Client: The target is an RHS repeat domain-containing protein from Gammaproteobacteria: VNTRYEYDGLGNLTRLVSPDSGTTTFEHDAAGNVIRRTDARGTVTEYRYDALNRLIERHSPSDPSLDVQYRYDLTADGNKGIGRL

The starting binder is this nanobody: QVQLQESGGGLVQAGGSLRLSCAASGTIGRNDLMGWYRQAPGKERELVASISYSGDTDYADSVKGRFTISRDNAKNTVYLQMNSLKPEDTAVYYCAVLTLGSSPELPPKRYWGQGTQVTVSS

Consultant: Every structure and outcome here comes from comparing computed models, not from measurement.

Client: Numbering sequentially along each chain, how would the binder mutations Leu98→Tyr/Arg110→Tyr change engagement? In CDR3, Leu98 rests against target Leu13, and Arg110 hydrogen-bonds to the backbone of target Gly11.

Consultant: They are predicted to weaken it greatly. The binder has no reliable placement, so contacts cannot explain the loss, and neither mutation can be singled out.

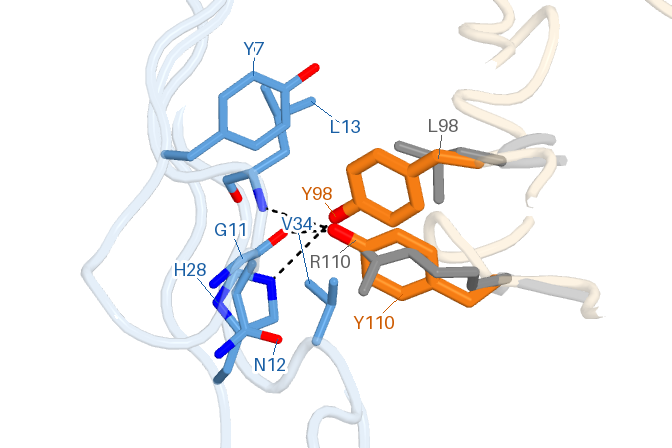
Leu98→Tyr/Arg110→Tyr near target Gly11, Leu13 and His28, with old side chains gray, new ones orange and target residues blue. Here and below, any dashes link polar atoms that lie close in one sampled model; some don't hold up in repeat predictions, and the text doesn't count them.

Client: Is Asp58→Tyr/Leu98→Trp bad news for binding? Asp58, in CDR2, grazes target Tyr5 and Tyr7, while Leu98 meets target Leu13.

Consultant: Neither good nor bad, as predicted. Tyr58 lies against target Tyr7, and Trp98 against target Asn12 and Leu13. Binder Leu33 and Asp56 gain contacts, but framework Glu44 loses target Leu10, so the changes may cancel. The starting design stays.

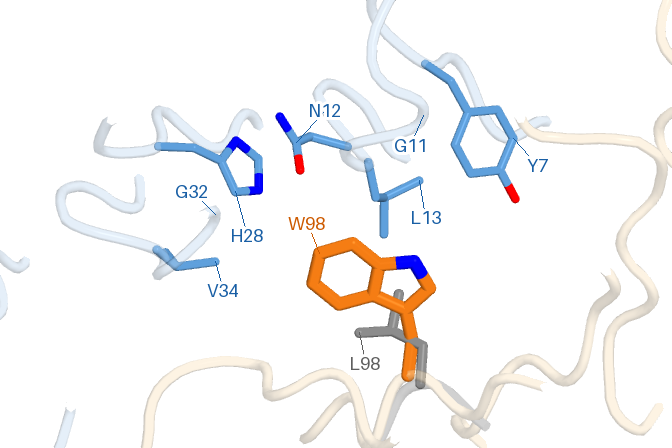
Leu98→Trp beside target Asn12 and Leu13.

Client: Predict the effect of Leu98→Thr/Arg110→Tyr on complex formation, again replacing the contacts with target Leu13 and Gly11.

Consultant: It is predicted to be disfavored, so the pair is dropped. No dependable pose emerges to show why.

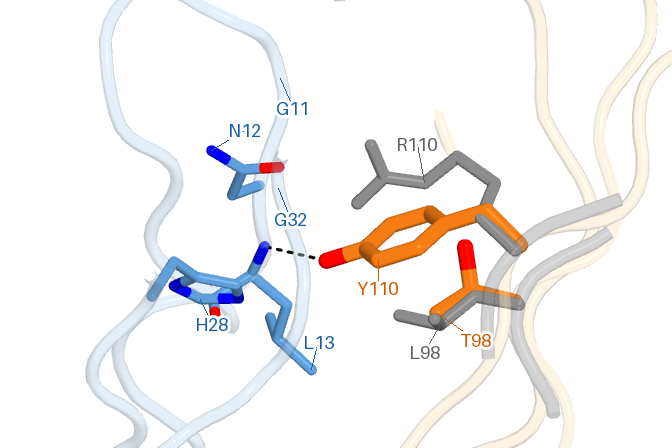
Leu98→Thr/Arg110→Tyr with target Gly11, Leu13 and His28.

Client: How would Glu105→Tyr change engagement? This CDR3 glutamate only brushes target Tyr47, Arg58 and Tyr70.

Consultant: Predicted engagement is about the same, and Glu105 stays. The tyrosine leans on target Arg58, perhaps just trading charge attraction for ring packing.

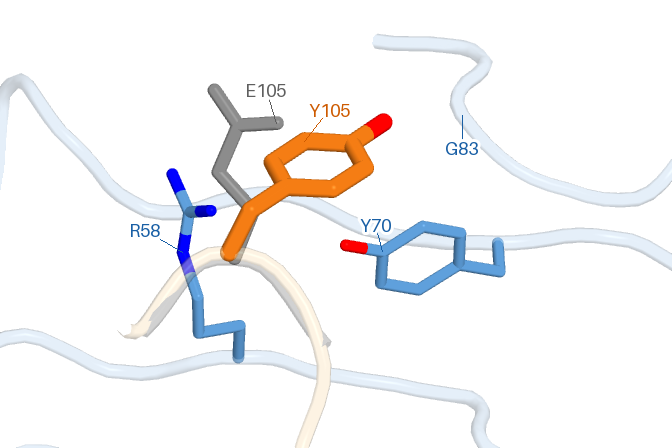
Glu105→Tyr near target Arg58 and Tyr70.

Client: Is Leu98→Ile/Pro104→Ser bad news? Leu98 touches target Leu13; Pro104, also in CDR3, sits against target Arg37 and makes a backbone hydrogen bond to target Tyr47.

Consultant: No, it's good news for predicted binding, and this becomes the best design so far. Ser104 keeps the backbone bond. Ile98 only skims target Tyr7 and Leu13, while binder Leu33 now reaches that leucine and binder Pro107 loses target Tyr49. The loop may settle more comfortably, but neither mutation earns separate credit.

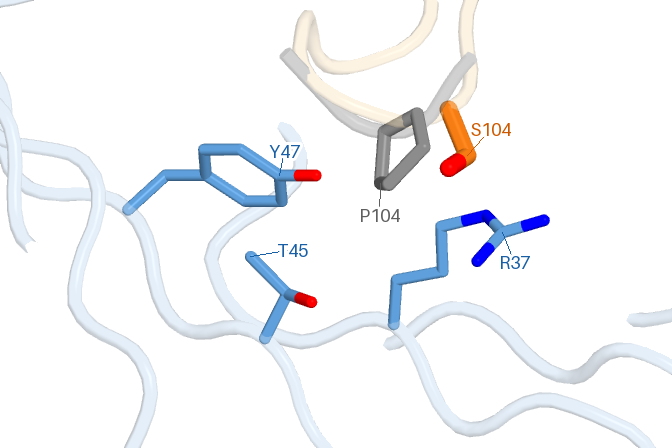
Pro104→Ser among target Arg37, Thr45 and Tyr47.

Client: What is the prediction for Glu105→Leu/Pro108→Leu? Glu105 lightly touches target Tyr47 and Arg58, and Pro108 nestles against target Phe26 and Val34.

Consultant: Complex formation is predicted to be strongly disfavored, with no trustworthy pose. Losing the proline's rigidity or the glutamate's charge could contribute. Neither mutation is kept.

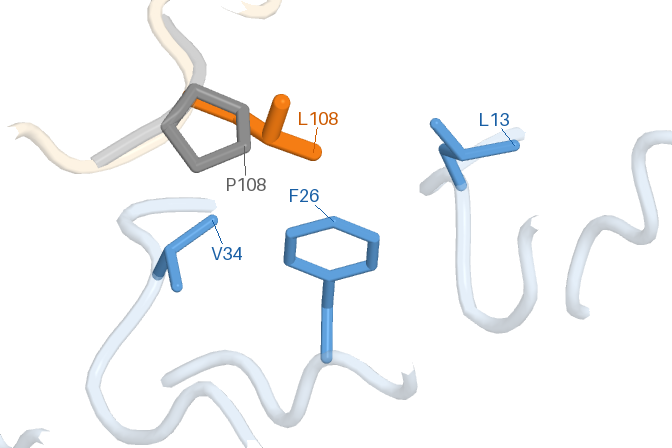
Pro108→Leu beside target Phe26 and Val34.

Client: How would Asp56→Gln, where CDR2 meets target Asn2, change engagement?

Consultant: It leaves modelled engagement essentially unchanged, so Asp56 stays. Glutamine touches the same asparagine, suggesting that this contact needs no negative charge.

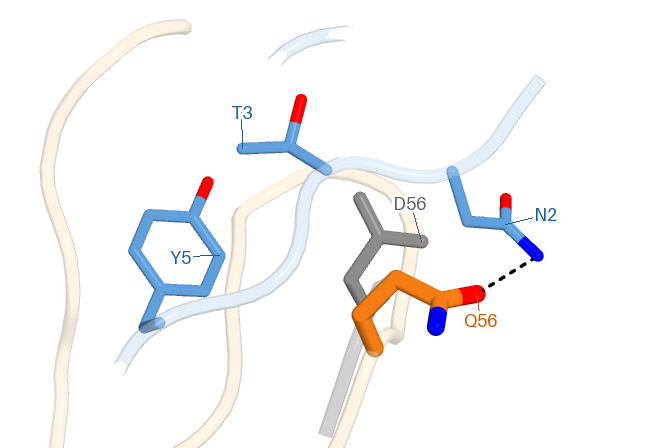
Asp56→Gln near target Asn2, Thr3 and Tyr5.

Client: Ser52, in CDR2, lies against target Tyr5. Is Ser52→Trp bad news?

Consultant: Yes, very bad for predicted binding, and it is discarded. The binder's position becomes uncertain; the large ring probably cannot fit where serine does.

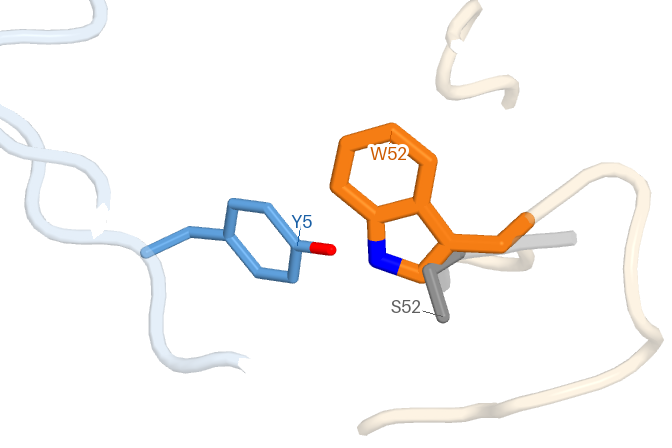
Ser52→Trp next to target Tyr5.

Client: Predict the outcome of Arg110→Tyr alone. Arg110 currently hydrogen-bonds to target Asn12 and the backbone of target Gly11.

Consultant: Complex formation is predicted to be favored, making this the best design so far. Tyr110 hydrogen-bonds to the target's Leu13 backbone and His28, and also packs against that histidine, while binder Leu100 regains target Leu13. A ring tipped with a hydroxyl seems to suit this spot. The earlier candidates with Tyr110 may have suffered from their residues at 98, though they also lack Ser104.

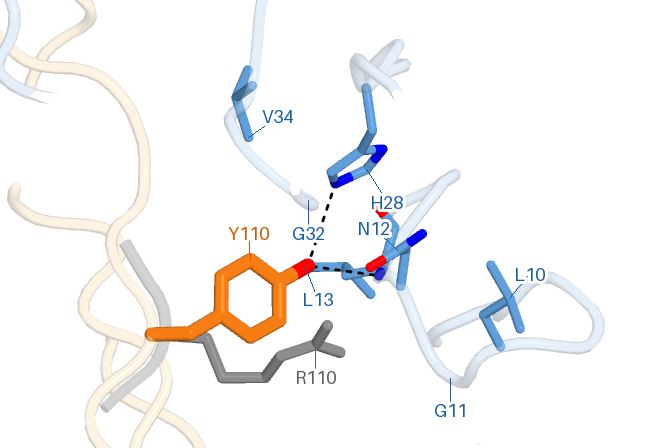
Arg110→Tyr among target Gly11, Asn12, Leu13 and His28.

Client: How would Leu33→Phe/Ser50→Asp/Pro107→Ile change engagement? Leu33, in CDR1, touches target Tyr5 and Leu13; Ser50, in CDR2, hydrogen-bonds to target Tyr7; and Pro107, in CDR3, contacts target Val34, Tyr47 and Leu55.

Consultant: Predicted engagement falls sharply, with no settled pose, and the candidate is dropped. Three contact points change together, so the cause is unresolved.

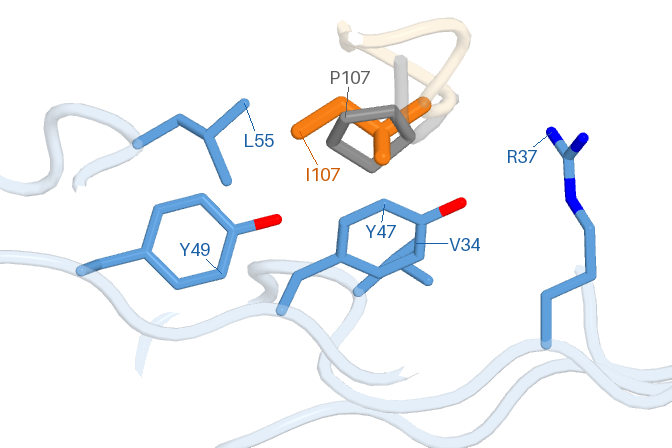
Pro107→Ile, laid onto the earlier design's pose, near target Val34, Tyr47 and Leu55.

Client: Is Tyr110→His bad news, given that Tyr110 bridges the target's Leu13 backbone and His28?

Consultant: Yes, predicted binding is far worse, so Tyr110 stays. His110 lies against target Asn12 and makes neither hydrogen bond. The shorter side chain probably cannot span the gap.

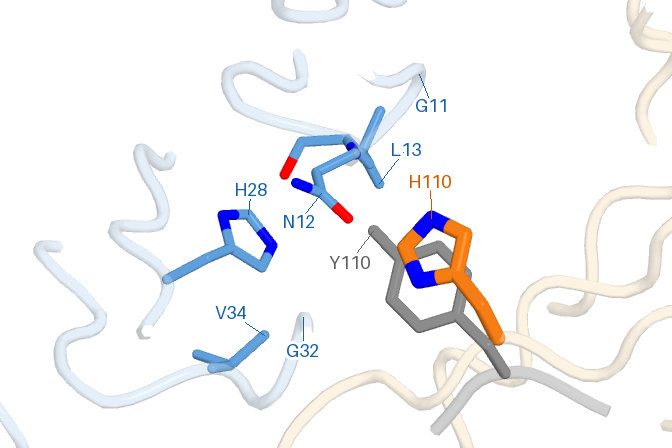
Tyr110→His beside target Asn12, Leu13 and His28.

Client: Predict the outcome of Ser52→Arg/Tyr110→Arg. Ser52 meets target Tyr5, and Tyr110 bonds to target Leu13 and His28.

Consultant: Complex formation is predicted to be heavily disfavored, with no credible placement, and both are rejected. Earlier designs accommodate Arg110, so crowding at 52 plausibly adds to the cost of losing tyrosine.

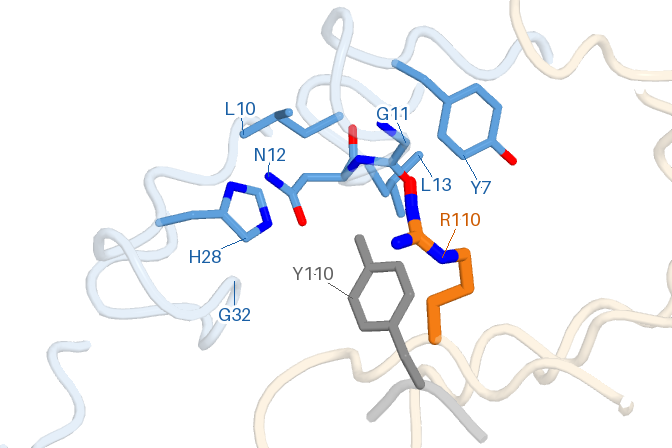
Tyr110→Arg near target Gly11, Leu13 and His28.

Client: How would Ile98→Met/Leu100→Val/Tyr110→Gly change engagement? All three adjoin target Leu13: Ile98 loosely, Leu100 through packing and Tyr110 through a hydrogen bond.

Consultant: They are expected to weaken it severely and are not kept. The pose is unreliable. Glycine removes the side chain that holds target His28, a plausible cause, but the other mutations may matter too.

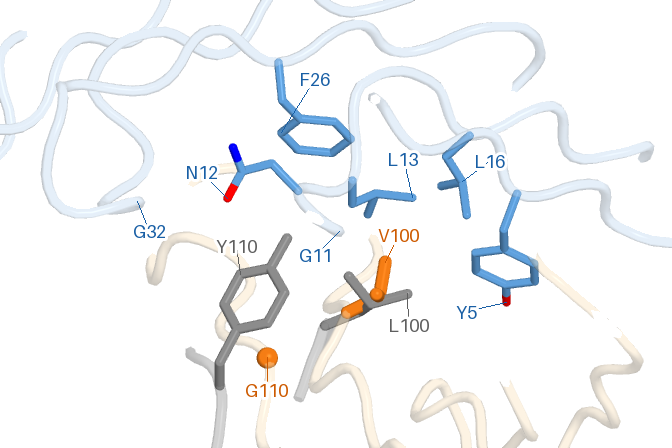
Leu100→Val/Tyr110→Gly with target Asn12, Leu13 and Phe26.

Client: Is Asp58→Asn/Glu105→Asp/Leu106→Phe bad news? Asp58 now rests on target Tyr7, Glu105 touches target Arg58 and bonds to it through its own backbone, and Leu106 grazes target Arg37, Tyr47, Leu55 and Tyr70.

Consultant: No, predicted binding improves, and this becomes the best design so far. Asn58 keeps its packing and adds a hydrogen bond to the target's Tyr5 backbone. Asp105 keeps the backbone bond and forms a salt bridge with target Arg58, while Phe106 packs against target Tyr70. An amide donor, a better-placed charge and an aromatic contact could each help, but their shares are unknown.

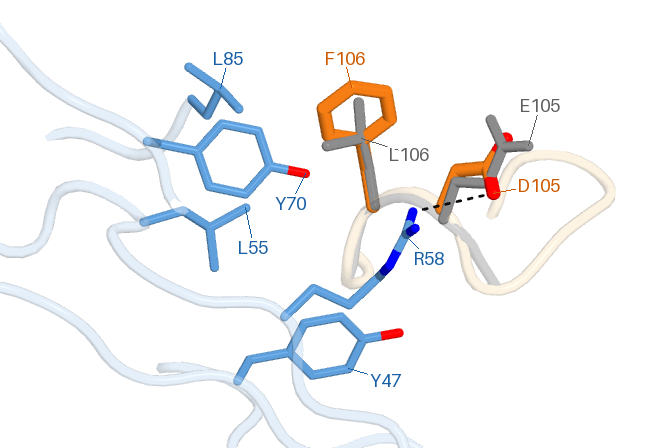
Glu105→Asp/Leu106→Phe near target Tyr47, Arg58 and Tyr70.

Client: What is the prediction for Ser102→Arg? This CDR3 serine has no lasting target contact.

Consultant: Complex formation is predicted to be largely unaffected, and Ser102 stays. Arginine finds no steady partner either, probably because it faces solvent.

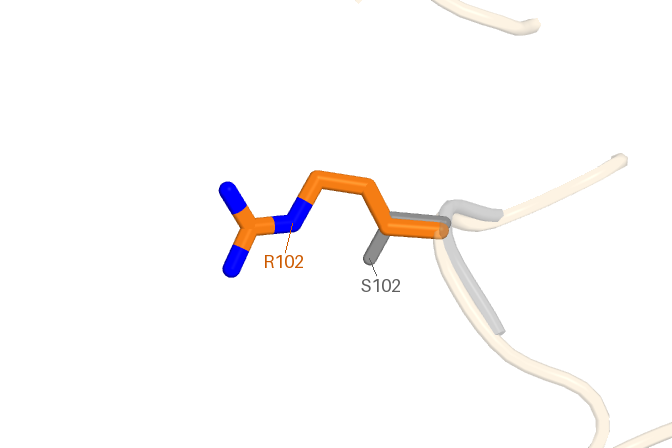
Ser102→Arg, with no target residue close enough to draw.

Client: How would Leu33→Phe alone change engagement? Leu33 lies against target Tyr5 and Leu13.

Consultant: It greatly weakens predicted engagement, leaving no convincing pose, and is dropped. The rigid ring may be too large for this space. That could also account for the earlier triple mutation containing it, without clearing the other two changes.

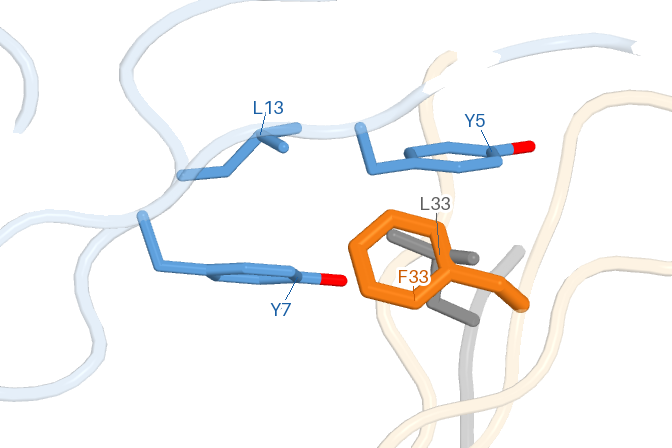
Leu33→Phe among target Tyr5, Tyr7 and Leu13.

Client: Which design is best overall?

Consultant: The one carrying Asp58→Asn/Leu98→Ile/Pro104→Ser/Glu105→Asp/Leu106→Phe/Arg110→Tyr. Its interface is modelled with confidence, and its predicted binding is far better than the starting design's.

Its sequence is: QVQLQESGGGLVQAGGSLRLSCAASGTIGRNDLMGWYRQAPGKERELVASISYSGDTNYADSVKGRFTISRDNAKNTVYLQMNSLKPEDTAVYYCAVITLGSSSDFPPKYYWGQGTQVTVSS

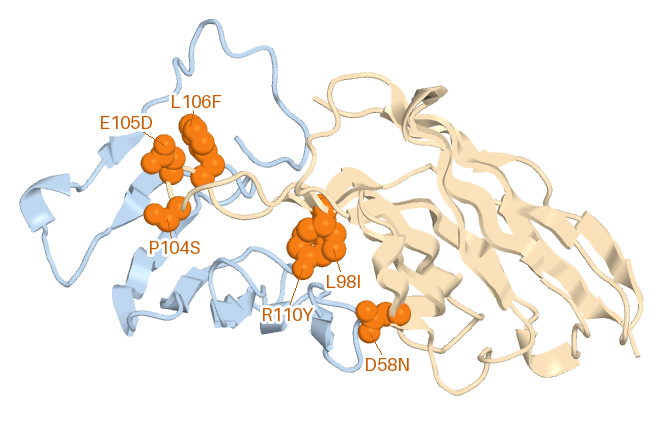
The whole final complex, with the target pale blue, the binder pale orange and side chains that differ from the start as orange spheres.

Client: What does this target want from a binder?

Consultant: The predictions favor a CDR3 that combines hydrophobic packing with well-placed polar groups. The clearest case is Tyr110, reaching the target's His28 and Leu13 backbone. Binder Leu100 covers target Leu13, while Pro107 and Pro108 cover the patch around target Phe26, Val34 and Tyr47. Ile98 and Ser104 are favored as a pair. Also favored together are a short acid at 105 for target Arg58, an aromatic at 106 for target Tyr70, and an amide at 58 for the target's Tyr5 backbone.

Around target Tyr5 and Tyr7, the best model retains aliphatic Leu33 and small Ser50 and Ser52. Framework Tyr37, Glu44 and Leu47 meet target Gly11, Leu10 and Tyr7, though no candidate tests them. The mutations at binder positions 56 and 102 make little difference. The predictions argue against bulkier side chains at 33 or 52 and against replacing Tyr110, and they suggest caution with the two prolines, which change only alongside other residues.